Side-chain changes in a minibinder against a folate-pathway kinase

The binder covers a patch of loops and helices on 2-amino-4-hydroxy-6-hydroxymethyldihydropteridine diphosphokinase from Aliidiomarina. The patch combines nonpolar side chains, a polar stretch of loop and several arginines.

Target sequence: MSTGSSDDVLVFFGIGSNLQREKHVQAAVRELAALFHETPMTCSSVYESEALGFEGPPFYNLVTRVKTSMCLADVQAKIRMIESRYGRPPDAEKFSSRTLDIDILTYGDCVQSHRGDLEPALPRAEILTSPFVLKPLSELAPHGKHPVCGDTYAELWRRFAARHSGVNIQKVTHVSLVPLHDQ

Starting binder, 66 residues: QDIEEEMRRIFERFMANPEALGAAEQAFVEILESAAKSASTGEDKAELERLREKIRQYFREYLDRQ

Modelled complex:
């Protein structure tokens, strides 16, 4: 975008929740839109798995994309603060577990190992291994290239789906996200 | 030489255990990160790009076989 800084970085976030999941994914989108209010944010559809893992209820997952001049450490710190606000139980019992996950999937073409709380591993490994990350990412950025393997997300999804015939992931159509253009 | 042999060992372990895709990616990231930290010349940067292309080739070979 010609009005953005040439130093702006394209950042993708993965959002997931399995507790009050509609409320929490909506809150995450609002929080991220407020944090990155200077640029448009785009969102994928919300997805649900019909297959539960060994433990835990099913998730809602989606991917968002922004451009920002904020450095990686600051982005990571800010999303940790957002998660912290939603991870505390009102009654301090079974709601002490995290209710909202926000993860940086990619920060431009950055490739790095995990080296601390503010230096996450990038690109995030779940892009290649989790349909709940890859499907929404491939919807949002089908021509985007994985920083390590070099394939587009659409191609990665096509191959993933061909290898995993039992994967059942469906769009959730009843969850309303805040439209970026109406903000 | 040593980097290429390490990459080949990672690829061979990954081919033997396809569930290790995430671990293989992580190991390749560490190799690229280390090479990038020591890169200071145009020759170093060209070698870094060659390593990236080799890793991409490994992933393509794996994905094509699936």
């Amino acid at each position: 975008m010609s009005t953005g800084s040439s130093d702006d970085v394209l950042v993708f976030f993965g959002i997931g929740s399995n507790l009050q999941r509609e409320k929490h994914v909506q809150a995450a989108v609002r929080e991220l839109a407020a944090l990155f209010h200077e640029t448009p944010m785009t969102c994928s559809s919300v997805y649900e798995s019909e297959a539960l893992g060994f433990e835990g209820p099913p998730f809602y997952n989606l991917v968002t994309r922004v451009k920002t001049s904020m450095c990686l450490a600051d982005v990571q710190a800010k999303i940790r603060m957002i998660e912290s606000r939603y991870g505390r139980p009102p009654d301090a019992e079974k709601f002490s577990s995290r209710t909202l996950d926000i993860d940086i999937l990619t920060y431009g073409d950055c490739v790095q190992s995990h080296r601390g709380d503010l230096e996450p591993a990038l690109p995030r490994a779940e892009i290649l291994t989790s349909p709940f990350v890859l499907k929404p990412l491939s919807e949002l950025a089908p021509h985007g290239k994985h920083p390590v393997c070099g394939d587009t997300y659409a191609e990665l999804w096509r191959r993933f789906a061909a290898r995993h015939s039992g994967v059942n992931i469906q769009k959730v159509t009843h969850v309303s996200l805040v439209p970026l253009h109406d903000q | 030489q040593d980097i290429e042999e390490e990459m080949r060992r990672i690829f061979e372990r990954f081919m033997a255990n396809p569930e290790a895709l995430g671990a293989a990616e992580q190991a390749f990231v560490e190799i690229l990160e280390s090479a990038a930290k020591s890169a200071s010349t145009g020759e170093d940067k060209a070698e870094l790009e060659r390593l990236r292309e080799k890793i991409r080739q490994y992933f393509r070979e794996y994905l094509d076989r699936q």

All structures and effects on binding here come from computational prediction, and none has been measured.

Two binder helices face the target. On helix 2, L21 and E25 lie against target L128, while V29, L32 and E33 meet the target loop from V111 to R115. On helix 3, R56 and F59 touch target C149, and L63 and D64 meet target R159. Each trial is made on the baseline, the best design so far, and compared with it.

1. K37→Q, on helix 2, leaves predicted affinity about the same. The lysine sits near target R115, a pairing of like charges, whereas the neutral glutamine only grazes that arginine. Binder L21 also loses its contact with target T129. Removing the apparent repulsion brings no net gain, and K37 stays.

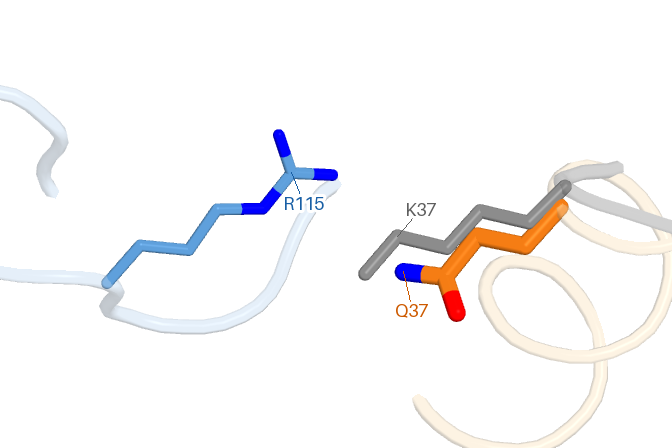
K37→Q beside target R115, with the old side chain in gray, the new one in orange and the target's residues in blue. Here and below, any dashes link polar atoms that lie close in one sampled model; some don't hold up in repeat predictions, and the text doesn't count them.

2. L21→Q on helix 2 and D64→E on helix 3 together give a poorer predicted binder. In the baseline, L21 rests on target L128 and T129, and D64 forms a salt bridge with target R159. The variant cannot be placed reliably. Making a nonpolar contact polar could be costly, as could lengthening the acid, but the two are not separated and neither is kept.

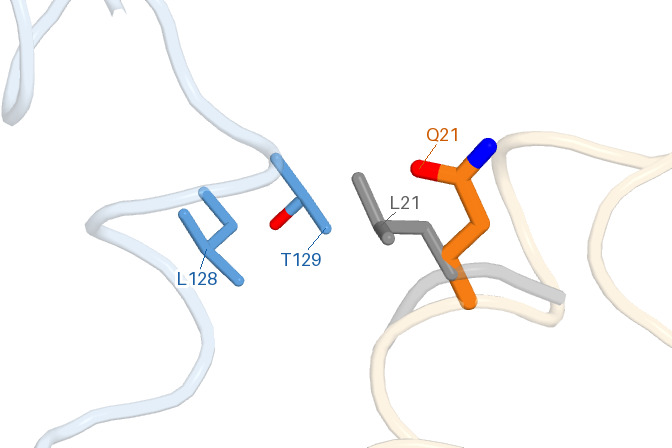
L21→Q near target L128 and T129, with the variant laid onto the earlier design's pose.

3. With L63→Y, on helix 3, predicted affinity is higher. The leucine touches only target R159, while the tyrosine reaches L156 as well. Its broad ring probably covers more nonpolar surface, spanning the leucine and the hydrocarbon stem of the arginine. Y63 enters the baseline.

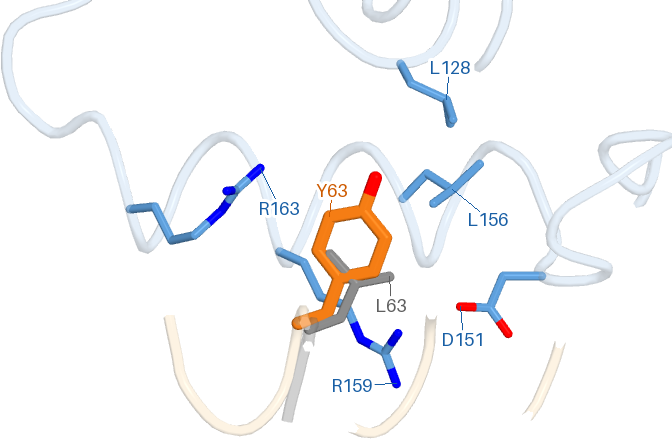
L63→Y among target L128, D151, L156, R159 and R163.

4. The pair E30→A, on helix 2, and S40→K, in a loop, is computed to be strongly unfavorable. Beforehand, E30 only brushes target S113 and S40 has no lasting contact, yet the variant has no dependable pose. The pair shifts the binder's charge in the positive direction, which may suit an arginine-bearing surface poorly, but the contacts do not explain the loss. Both are dropped.

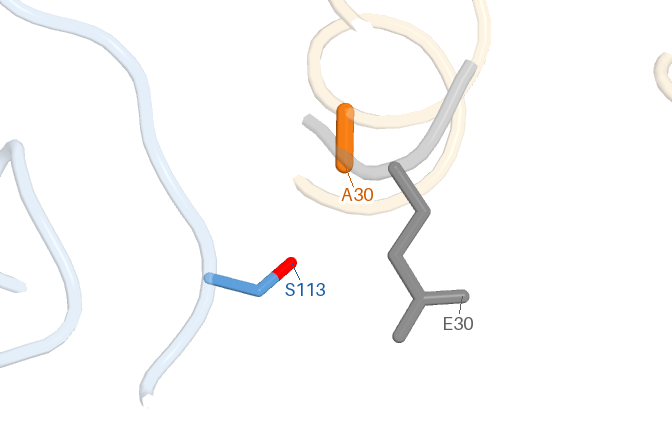
E30→A near target S113, with the variant laid onto the earlier design's pose.

5. E33→D, on helix 2, is superior by the score. Both acids lie against target Q112, hydrogen-bond to the backbone and side chain of S113, and form a salt bridge with R115. Aspartate has one fewer rotatable bond, so it may give up less freedom to make the same contacts. The gain comes even though binder D64 loses its salt bridge with target R159. D33 is carried forward.

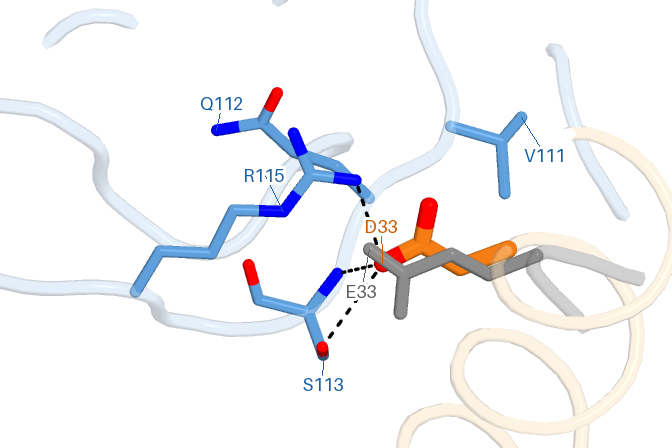
E33→D beside target V111, Q112, S113 and R115.

6. Y63→M makes a much poorer predicted binder. The tyrosine's packing against target L156 and R159 gives way to a complex too uncertain to read. A flexible methionine may support this end of helix 3 less well than a ring. Leucine gives a workable pose in the starting design, however, so the missing ring is unlikely to be the whole explanation. Y63 remains.

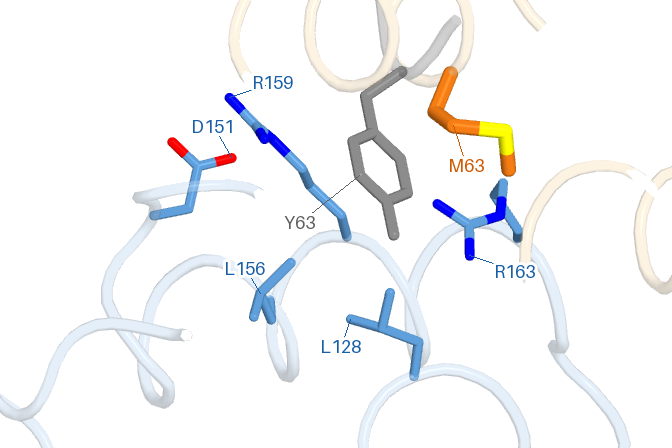
Y63→M near target L156, R159 and R163, with the variant laid onto the earlier design's pose.

7. E25→H and K37→R, both on helix 2, are computed to be favorable together. E25 touches target L128 and hydrogen-bonds to H146; the histidine gives up that bond but settles against P123, A125 and L128. A compact, mostly uncharged ring plausibly suits these nonpolar neighbors better than an acid. R37 now lies against target R115 despite their shared charge, and binder D64 regains its salt bridge with target R159. This trial cannot divide the credit, and both changes join the baseline.

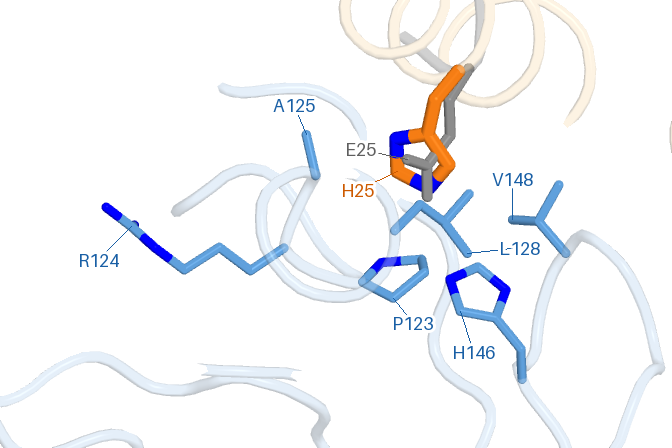
E25→H among target P123, R124, A125, L128, H146 and V148.

8. For L32→A on helix 2 with F59→Y on helix 3, predicted affinity is lower. Alanine scarcely reaches target V111, which the leucine packs against. Y59 keeps the phenylalanine's contacts with target L128 and C149 and adds V148, while binder H25 gains a hydrogen bond to the backbone of target P123. Lost packing at V111 may outweigh these additions, or the new hydroxyl may be awkward in nonpolar surroundings. Neither change is retained.

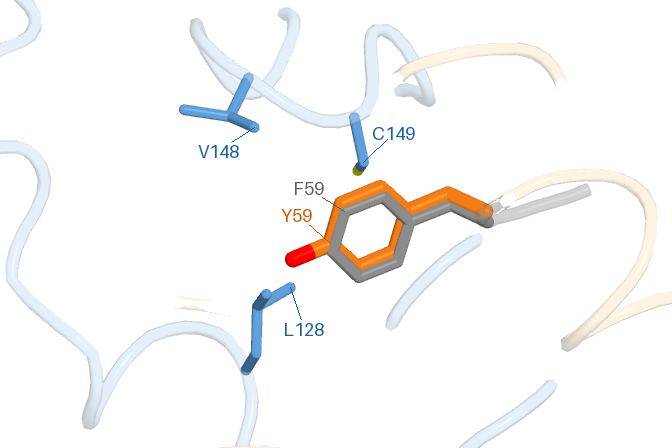
F59→Y beside target L128, V148 and C149.

9. L32→F is inferior by the score. The ring touches target V111 just as the leucine does. Elsewhere, binder H25 and F59 reach target V148 and binder R52 hydrogen-bonds to the backbone of target P147, but the D64 salt bridge to target R159 disappears. The bulkier residue may seat the helices slightly differently, creating contacts without improving the fit. L32 stays.

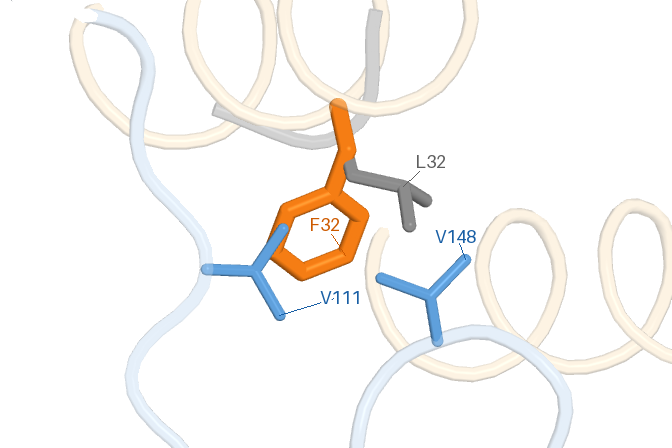
L32→F near target V111 and V148.

10. E30→A, now alone, is computed to be roughly neutral. Either side chain only skims target S113, although binder D33 loses its hydrogen bond to that serine's side chain. This points to S40→K, or the combination, as the trouble in trial 4, with the caveat that the baseline has since changed. E30 is left in place.

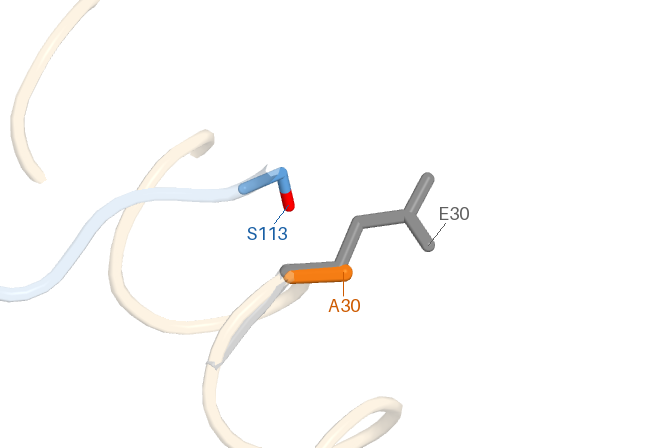
E30→A beside target S113.

11. With H25→E and Q26→M, neighbors on helix 2, predicted affinity is far lower. H25 loses its packing on target P123, A125 and L128, and the faint contact of Q26 with target A121 goes too. The binder shifts, and neither new residue holds a stable contact. Losing the ring probably contributes, but earlier designs accommodate E25, so the methionine or the combination may matter too. The baseline is unchanged.

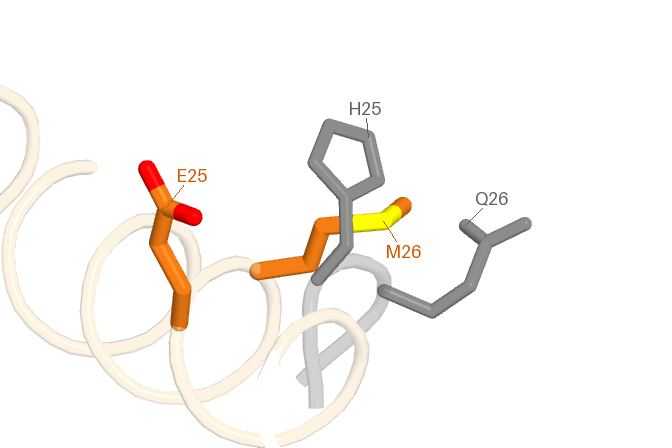
H25→E and Q26→M, with the old binder laid onto the new pose and no target residue close enough to be drawn.

12. Y62→W, on helix 3, ties approximately with the baseline by the score. Neither ring makes a sustained contact with the target. Although it adjoins Y63, this position apparently offers nothing for a larger side chain to pack against. Y62 is retained.

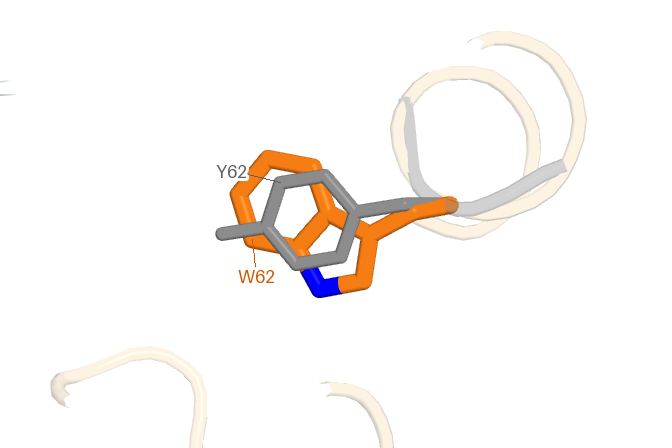
Y62→W, with no target residue close enough to be drawn.

13. R37→K gives an about equally good predicted binder. The lysine remains a like charge near target R115 but lacks the arginine's packing against it. Since undoing this half of trial 7 costs little, E25→H is the likely source of that gain. The baseline keeps R37.

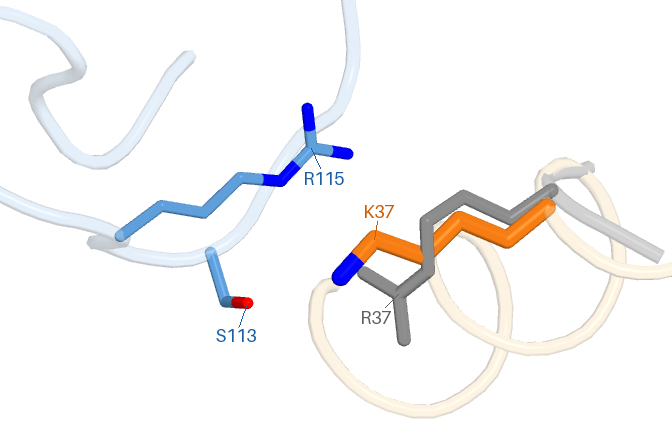
R37→K near target S113 and R115.

14. D33→N and Y63→F together are far inferior by the score. Asparagine still touches target Q112 but loses both hydrogen bonds to S113 and the salt bridge with R115. Phenylalanine preserves the packing on target L156 and R159 and adds R163, and binder H25 reaches target V148. The broken polar network is the most visible damage, though the missing tyrosine hydroxyl could also count. Both changes are discarded.

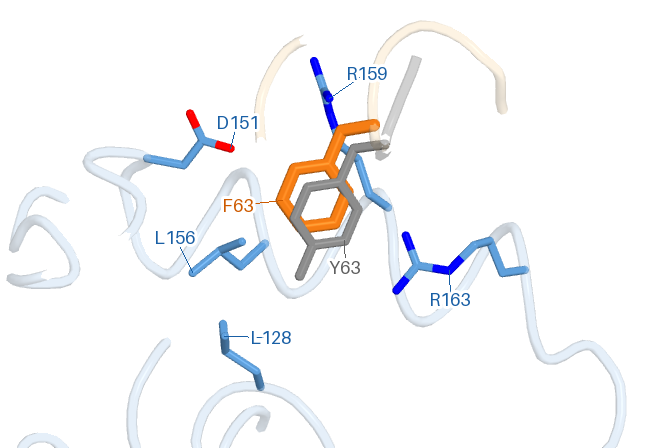
Y63→F among target L128, D151, L156, R159 and R163.

15. Predicted affinity hardly moves with Q66→E, at the binder's C-terminus. Glutamate keeps the glutamine's contact with target R163 and adds a salt bridge to it. An ion pair at a chain end may be too mobile and too exposed to water to contribute much. Q66 stays.

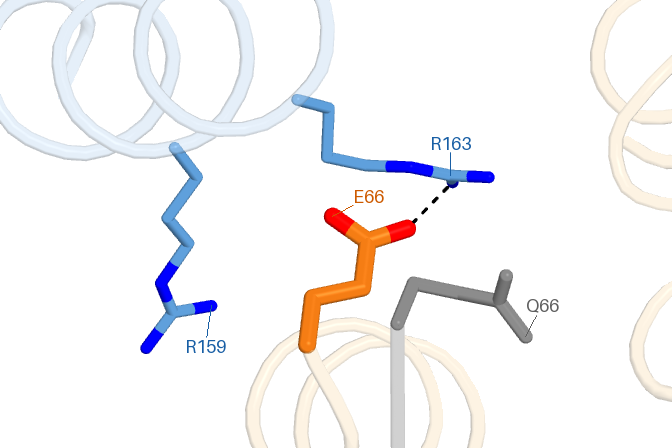
Q66→E near target R159 and R163.

16. H25→Y with D33→E is computed to be highly unfavorable. Tyrosine keeps the histidine's three target partners, adds H146 and V148, and hydrogen-bonds to the backbone of P123. E33 retains the bonds to target S113 and R115. These contacts do not account for the loss. Trial 5 suggests that the longer acid bears part of the cost, and two enlarged side chains may hinder the seating of helix 2. H25 and D33 remain.

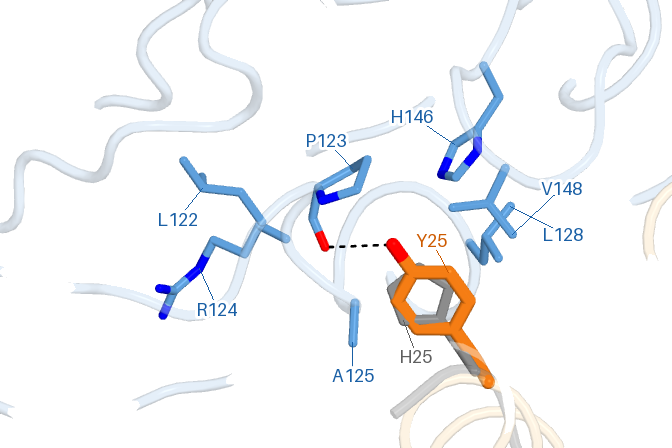
H25→Y among target L122, P123, R124, A125, L128, H146 and V148.

17. Y63→E yields a poorer predicted binder. The glutamate still lies against target R159 and forms salt bridges with both R159 and R163, but it no longer touches L156. Binder D64 loses its own bridge to target R159, while binder H25 picks up target V148. Exposed charge pairs seem an inadequate replacement for the ring's packing, and Y63 is kept.

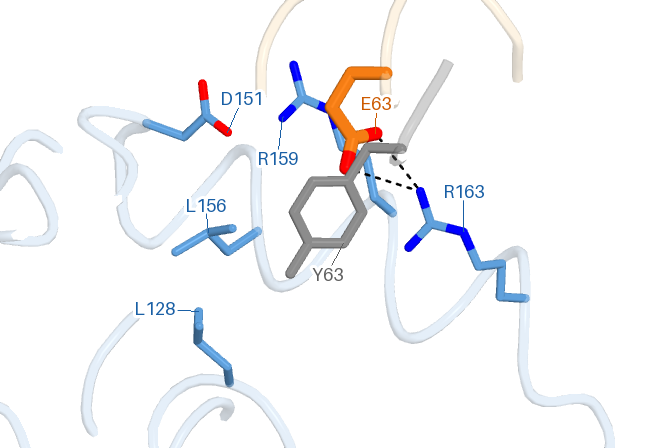
Y63→E near target L156, R159 and R163.

18. With D33→N alone, predicted affinity is lower. As in trial 14, the contact with target Q112 survives while the bonds to S113 and R115 vanish, and binder H25 reaches target V148. Asparagine is about the size of aspartate, so the charged carboxylate appears to be what this loop needs. The drop is smaller than in trial 14, suggesting that Y63→F adds to the loss there. D33 stays.

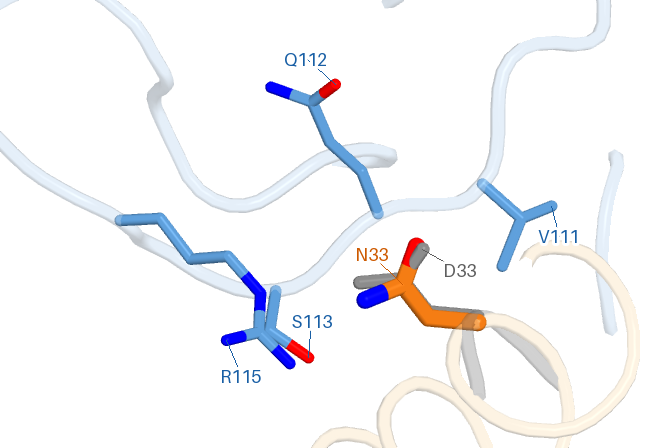
D33→N beside target V111, Q112, S113 and R115.

The best design overall is the one from trial 7, carrying E25→H, E33→D, K37→R and L63→Y. It is a far better predicted binder than the start, and its interface is modelled with confidence.

Final sequence: QDIEEEMRRIFERFMANPEALGAAHQAFVEILDSAARSASTGEDKAELERLREKIRQYFREYYDRQ

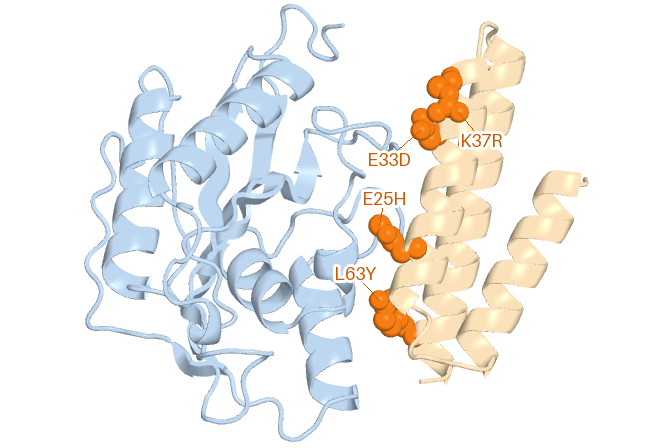
The final complex, with the target in pale blue, the binder in pale orange and the side chains that differ from the start as orange spheres.

Against this target, the predictions favor three main binder features. Position 33 needs an acid, preferably the short aspartate, to engage target S113 and R115. Position 25 is best served by a compact ring, histidine, against target P123, A125 and L128. Position 63 prefers tyrosine across target L156 and R159. Binder L21, V29, L32, R56 and F59 supply the surrounding packing, though of these only L32 is tested alone, and there leucine outperforms phenylalanine.

Binder positions 30, 37, 62 and 66 tolerate the single changes tried, with little computed effect. The predictions argue against neutralizing D33, enlarging L32 to a ring, or replacing Y63 with methionine or glutamate. They also give little reason to chase extra contacts with target V148 or salt bridges to target R163, neither of which accompanies an improvement.